Q: The target is an EthD domain-containing protein from Penicillium: MNPNGLSWPTKDLHASTRNGSTWGYVIYRTTYTPHSNAAFLRIIDLLNSYMKQGLYSECVSSENSTSTDTDLTSYHEIWAQHRPIVMNHPRFDGASIDLIRPHFRCWVGQQEDQGYCTQYRMCMVIDEESLQTLLDALPPQECSDEKIIDPMRHVKVVTLLPDSDDEFDSFLGG

The starting nanobody, numbered sequentially along its chain, is: QVQLQESGGGLVQPGGSLRLSCAASGTIIEFGTMGWYRQAPGKERELVASINYNDGTTYAESVEGRFTISRDNVKNTLYLQMNSLKPEDTAMYYCRDIYGGSWGQGTQVTVSS

Predicted starting complex, target first:
Amino acid sequence: MNPNGLSWPTKDLHASTRNGSTWGYVIYRTTYTPHSNAAFLRIIDLLNSYMKQGLYSECVSSENSTSTDTDLTSYHEIWAQHRPIVMNHPRFDGASIDLIRPHFRCWVGQQEDQGYCTQYRMCMVIDEESLQTLLDALPPQECSDEKIIDPMRHVKVVTLLPDSDDEFDSFLGG
Amino acid sequence: QVQLQESGGGLVQPGGSLRLSCAASGTIIEFGTMGWYRQAPGKERELVASINYNDGTTYAESVEGRFTISRDNVKNTLYLQMNSLKPEDTAMYYCRDIYGGSWGQGTQVTVSS
């Protein structure tokens, strides 16, 4: 473990935010059923809640051995720059990953901070299948060994490089 | 098990102020989306104010500028500061873990001269 205790990706993110860069997933909405209109904003809030919990948990672990007044400077500095981008437009209704990837690649190419932020290497897609797995998801709870990641809950991930797209079950874990 | 306990209601004259508290357990309000709702006699419950994981807030039009939602993440407690109270604010006020669905038992606020 390095002297700060943070993982390499989080340490790299922290350094980037100190240079004024923002971070956060780009999220495409590809389902526009009437049901999804009510659920989508809730799902975005839940995804971001779990990201916040995950960051907090990592920063608390890297500050181990500190007093009960743990210095969470890294957590606060990193979270202050969290700026997710939500592509929420009906033109994406039913869009396949093969349509989303080139759109995302083009969008990344237009950003001033392209290539310097690791979060621009992949995006999330919330289609009807993913939305259905998340409808009854609960917000983050107090830490418990009984937190079992539901293998049915997932979002789709699209990378700039076309070798694989993954479902992020660990994204929902605490 | 999520549990929410409201306090701080009471009788107050028009123009007065009250601060409601909601002590939470079983959920960590820092990472969640919390809200205050109210129900006046003969009416349905309505959202008064909410605060999300990122301190983004919303307010009902009838209370904007007069009410302030906040939280203390160390105490795991949600607050509603209610200023410039009007008789129309008379209601039972409820704390809610909005996306978890849990409700508190409520605290009565009565504004009358």

All structures and binding effects here are computed and would need experiments to confirm them.

In the binder's CDR1, T27 grazes target P140, Q141 and E142, while I29 makes no lasting contact. I'm curious whether T27R+I29V is predicted to hold the target more firmly.

A: Yes, more firmly, and this mutant becomes the working design. R27 rests against target Y56 and E142, and its backbone hydrogen-bonds to E142; V29 makes no steady contact. Binder N52 gains a hydrogen bond to target D45, while binder G26, I28 and E30 each lose a contact. Arginine's reach may help, though the two changes come together.

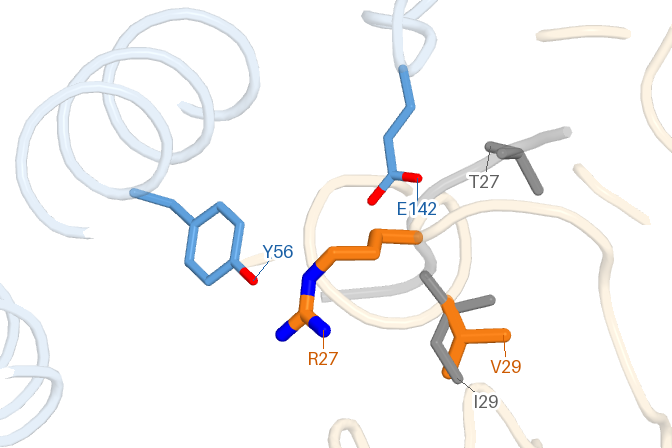
T27R+I29V near target Y56 and E142, with the old binder overlaid on the new pose, old side chains gray, new ones orange and target residues blue. Dashes in these pictures mark polar contacts in a single prediction; the discussion ignores those that don't recur across predictions.

Q: Binder Y99, in CDR3, lies against target R42, D45 and L46 and hydrogen-bonds to D45. Is Y99E likely to harm binding?

A: Yes, it is predicted to be very harmful, leaving no reliable pose. Glutamate removes the ring and may be repelled by target D45.

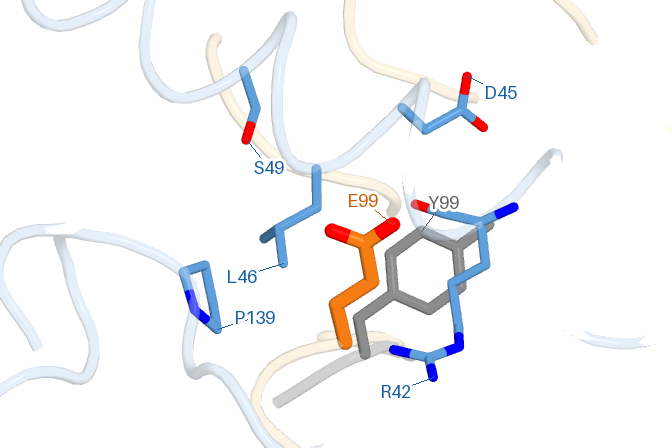
Y99E with target R42, D45, L46, S49 and P139.

Q: Does Y99F, at the same spot, weaken or strengthen predicted binding?

A: It weakens it greatly, and the mutant cannot be placed with confidence. Phenylalanine lacks only the hydroxyl, which suggests that the hydrogen bond to target D45 matters.

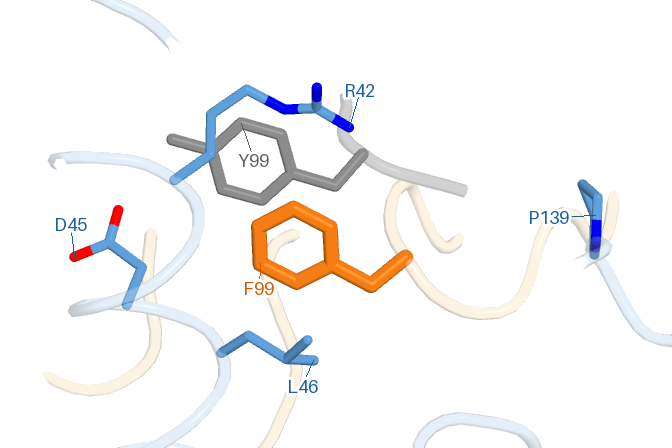
Y99F with target R42, D45, L46 and P139.

Q: Neighboring binder G100 just brushes target L138 and P139. Is the G100N mutant a poorer predicted binder than the working design?

A: Yes, far poorer, with no dependable pose. Glycine's faint contacts don't explain so large a loss.

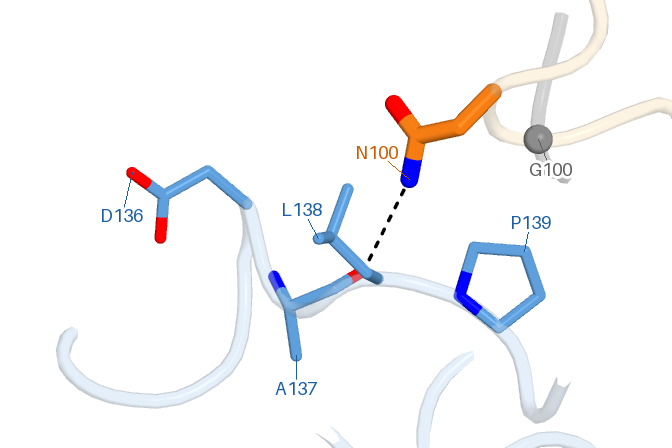
G100N with target D136, A137, L138 and P139.

Q: Back at the binder tyrosine beside target R42, D45 and L46, would Y99D be expected to give a firmer hold?

A: No, a much looser one, with no settled pose. Aspartate probably shares glutamate's problems: no ring, and a negative charge near target D45.

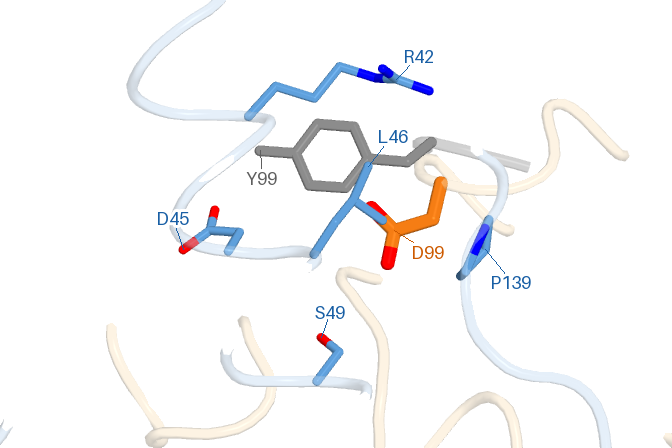
Y99D overlaid on the earlier pose, with target R42, D45, L46, S49 and P139.

Q: Binder G26, in CDR1, lightly touches target E142. Is G26H likely to be harmful?

A: Yes, predicted binding falls. H26 does lean on target Q141, but that may not make up for losing glycine's backbone freedom.

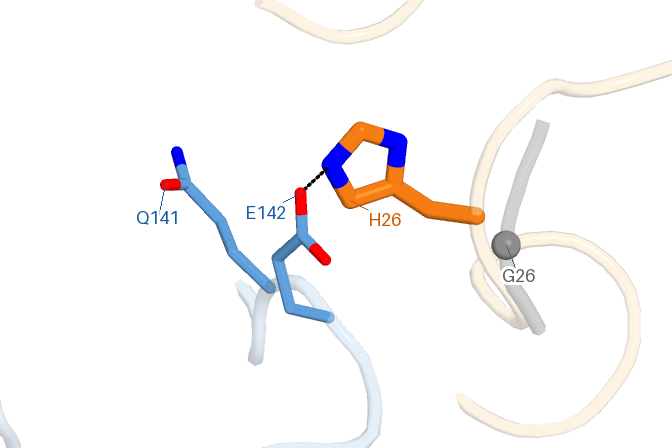
G26H with target Q141 and E142.

Q: Binder I28 only skims target P140. Does I28V weaken or strengthen modelled binding?

A: Neither; it's about steady, and the change is not kept. V28 has no lasting contact, while the backbone of binder E30 regains a hydrogen bond to target K52. There seems to be little contact to lose by trimming this side chain.

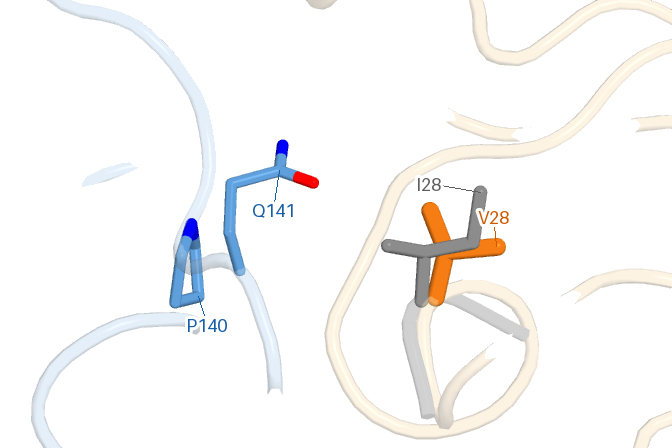
I28V with target P140 and Q141.

Q: Binder R27 lies against target Y56 and E142, with a backbone hydrogen bond to E142. Is the R27T mutant a poorer predicted binder?

A: Yes, much poorer, and its placement is uncertain. This restores threonine while keeping binder V29, so the earlier gain appears to depend on arginine. Threonine is probably too short to reach target Y56.

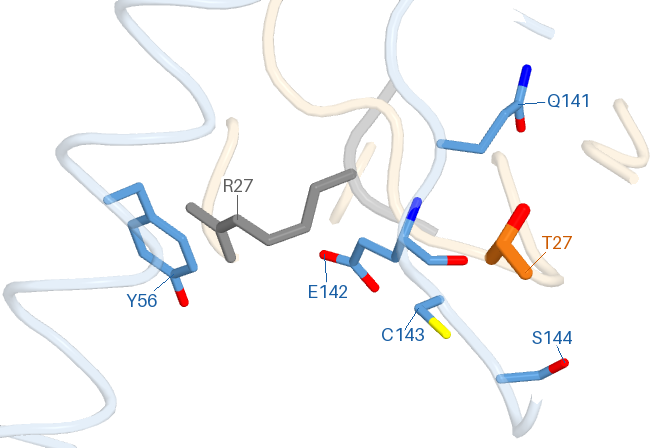
R27T overlaid on the earlier pose, with target Y56, Q141, E142, C143 and S144.

Q: Binder G32, also in CDR1, makes slight contact with target S49. Is G32N predicted to grip more firmly than the working design?

A: Yes, more firmly, and it becomes the new working design. N32 hydrogen-bonds to the backbone of target P140. Binder V2 and I28 now rest on target Q141, and binder T33 hydrogen-bonds to target D45. The small amide plausibly ties CDR1 to the target's loop, helping other contacts form.

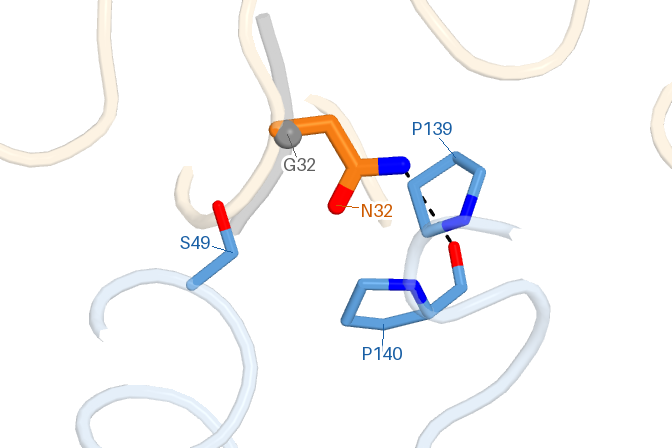
G32N with target S49, P139 and P140.

Q: Binder R27 now lies against target Y56 and hydrogen-bonds to it, while binder I28 meets target Q141. Is R27K+I28L likely to harm binding?

A: Yes, the predicted harm is large. K27 trades target Y56 for a hydrogen bond to the P140 backbone, and L28 has no steady contact. Binder V2 and T33 lose their new contacts, though binder Y53 gains one with target S49. Preserving charge and hydrophobicity seems insufficient, but neither change can be singled out.

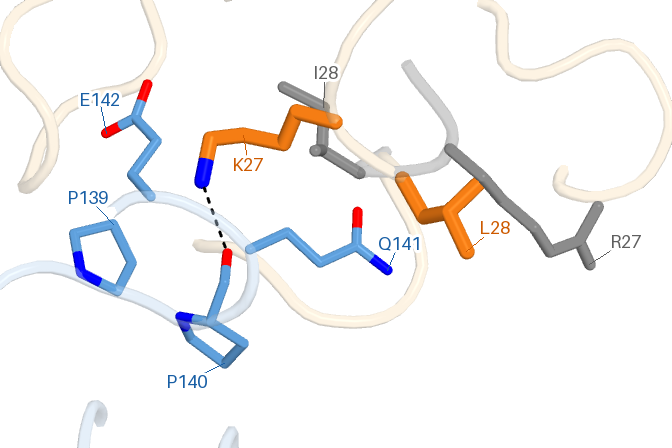
R27K+I28L with target P139, P140, Q141 and E142, the old binder overlaid on the new pose.

Q: Binder N32 hydrogen-bonds to the backbone of target P140. Does N32Y weaken or strengthen predicted binding?

A: It weakens it sharply, and no trustworthy pose emerges. Since glycine and asparagine both fit, the ring is probably too bulky.

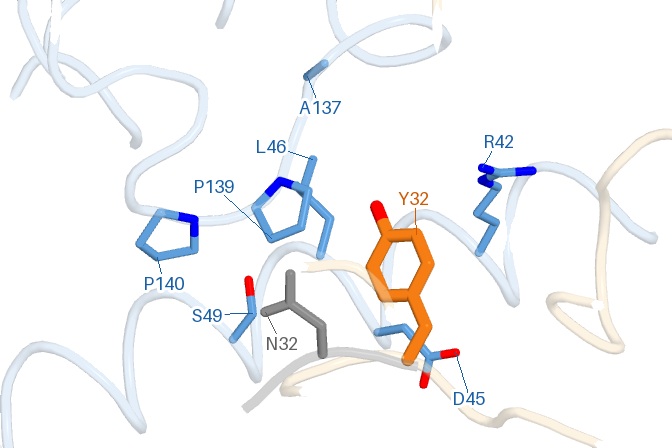
N32Y with target R42, D45, L46, S49, A137, P139 and P140.

Q: Binder F31 nestles against target K52, Q53 and Y56, and its backbone hydrogen-bonds to target S49. With binder N32's bond to target P140 also involved, is F31P+N32T a poorer predicted binder?

A: Yes, far poorer, with no clear pose. Proline removes the aromatic ring and restricts the backbone, while threonine may fall short of target P140. Either could be responsible.

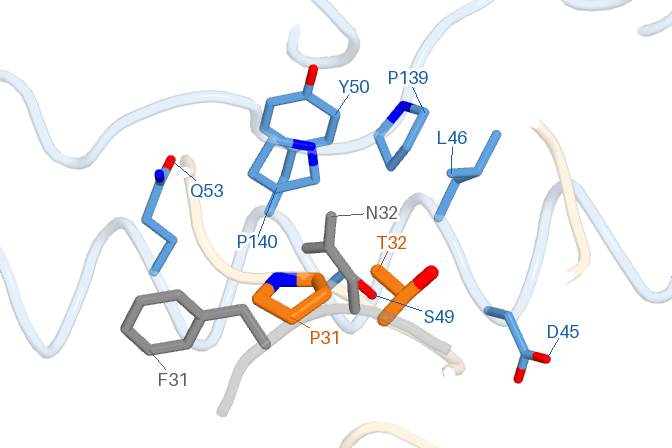
F31P+N32T overlaid on the earlier pose, with target D45, L46, S49, Y50, Q53, P139 and P140.

Q: Binder Y53, in CDR2, touches target N48 and W79, hydrogen-bonding to N48 and, through its backbone, to K52. Binder Y99 keeps its contacts and now also meets target P139. Is Y53K+Y99M expected to hold more firmly?

A: No, far less firmly, and the pose is unresolved. Two rings and their hydroxyls go at once, and lysine may be repelled by target K52. Their separate effects are unknown.

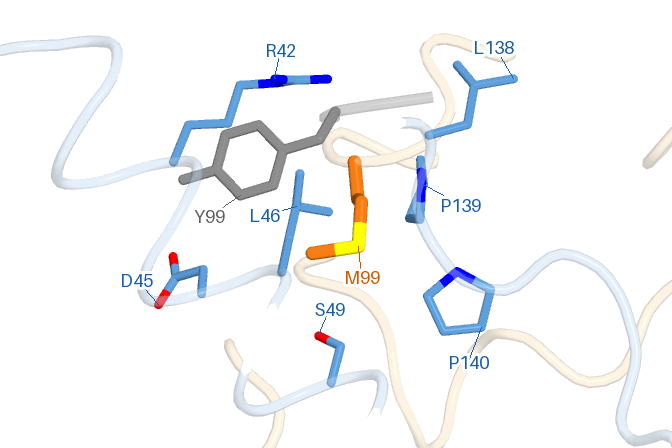
The Y99M change overlaid on the earlier pose, with target R42, D45, L46, S49, L138, P139 and P140.

Q: Binder I28 rests on target Q141, and binder N32 bonds to target P140. Is I28L+N32Y likely to be harmful?

A: Yes, very harmful in the prediction, with no convincing pose. N32Y does that alone, so this says little about leucine, except that it offers no rescue.

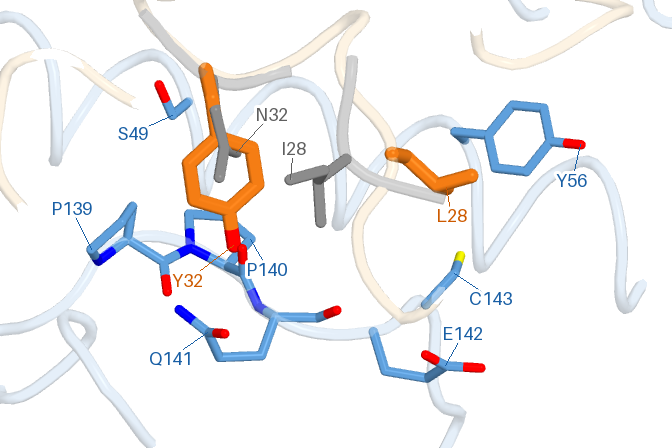
I28L+N32Y overlaid on the earlier pose, with target S49, Y56, P139, P140, Q141, E142 and C143.

Q: Binder G100 still only brushes target L138 and P139. Does G100R weaken or strengthen computed binding?

A: Neither; it's roughly unchanged, so glycine stays. R100 lies along target L138, P139 and Q141 and hydrogen-bonds to the P139 backbone, while binder N32 settles against target P140. The cost of ordering a long side chain may offset these contacts. Size alone cannot explain asparagine's earlier result here, although that mutant also lacked G32N.

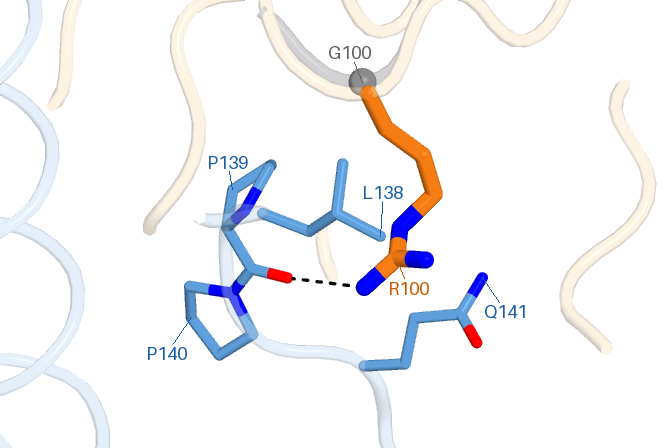
G100R with target L138, P139, P140 and Q141.

Q: Binder F31 has its ring against target K52, Q53 and Y56 and its backbone bonded to target S49. Is the F31G mutant a poorer predicted binder?

A: Yes, much poorer, and it has no reliable placement. Glycine could still make the backbone bond, so the likely cause is the missing ring, perhaps along with a floppier loop.

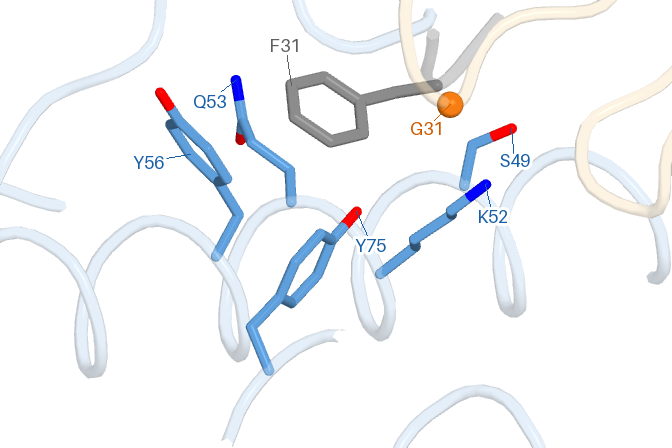
F31G overlaid on the earlier pose, with target S49, K52, Q53, Y56 and Y75.

Q: Which design comes out best overall?

A: The one carrying T27R+I29V+G32N. It is predicted to bind far better than the start, with moderate confidence in its interface.

Its sequence is: QVQLQESGGGLVQPGGSLRLSCAASGRIVEFNTMGWYRQAPGKERELVASINYNDGTTYAESVEGRFTISRDNVKNTLYLQMNSLKPEDTAMYYCRDIYGGSWGQGTQVTVSS

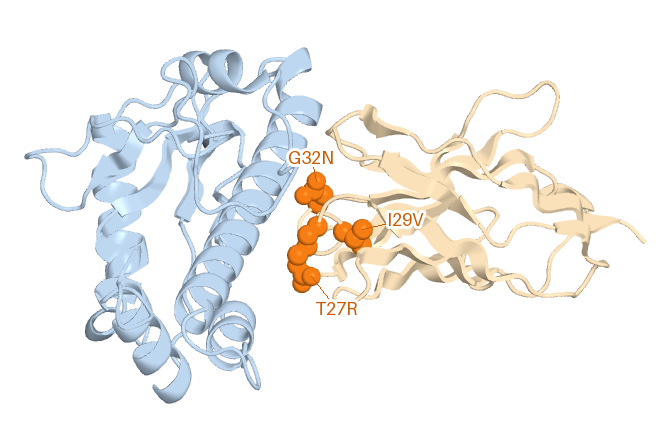
The whole final complex, with the target pale blue, the binder pale orange and side chains that differ from the start as orange spheres.

Q: What does this target want from a binder?

A: The predictions favor aromatic rings against its helices: binder F31 on target K52, Q53 and Y56, and binder Y99 on target R42, D45 and L46, with a hydroxyl for D45. They also favor arginine at binder position 27, reaching target Y56, and asparagine at 32, bonding to the target's P140 backbone.

Binder Y53 and N54 engage target W79, binder E30 bonds to target Y75, and binder T33 to target D45, though none is tested alone. Binder position 28 tolerates valine before G32N is added, and position 100 tolerates arginine afterward, neither with a predicted gain.

In the binder, the predictions argue against acids or phenylalanine at 99, glycine at 31, a bulky ring at 32, threonine at 27, histidine at 26 and asparagine at 100.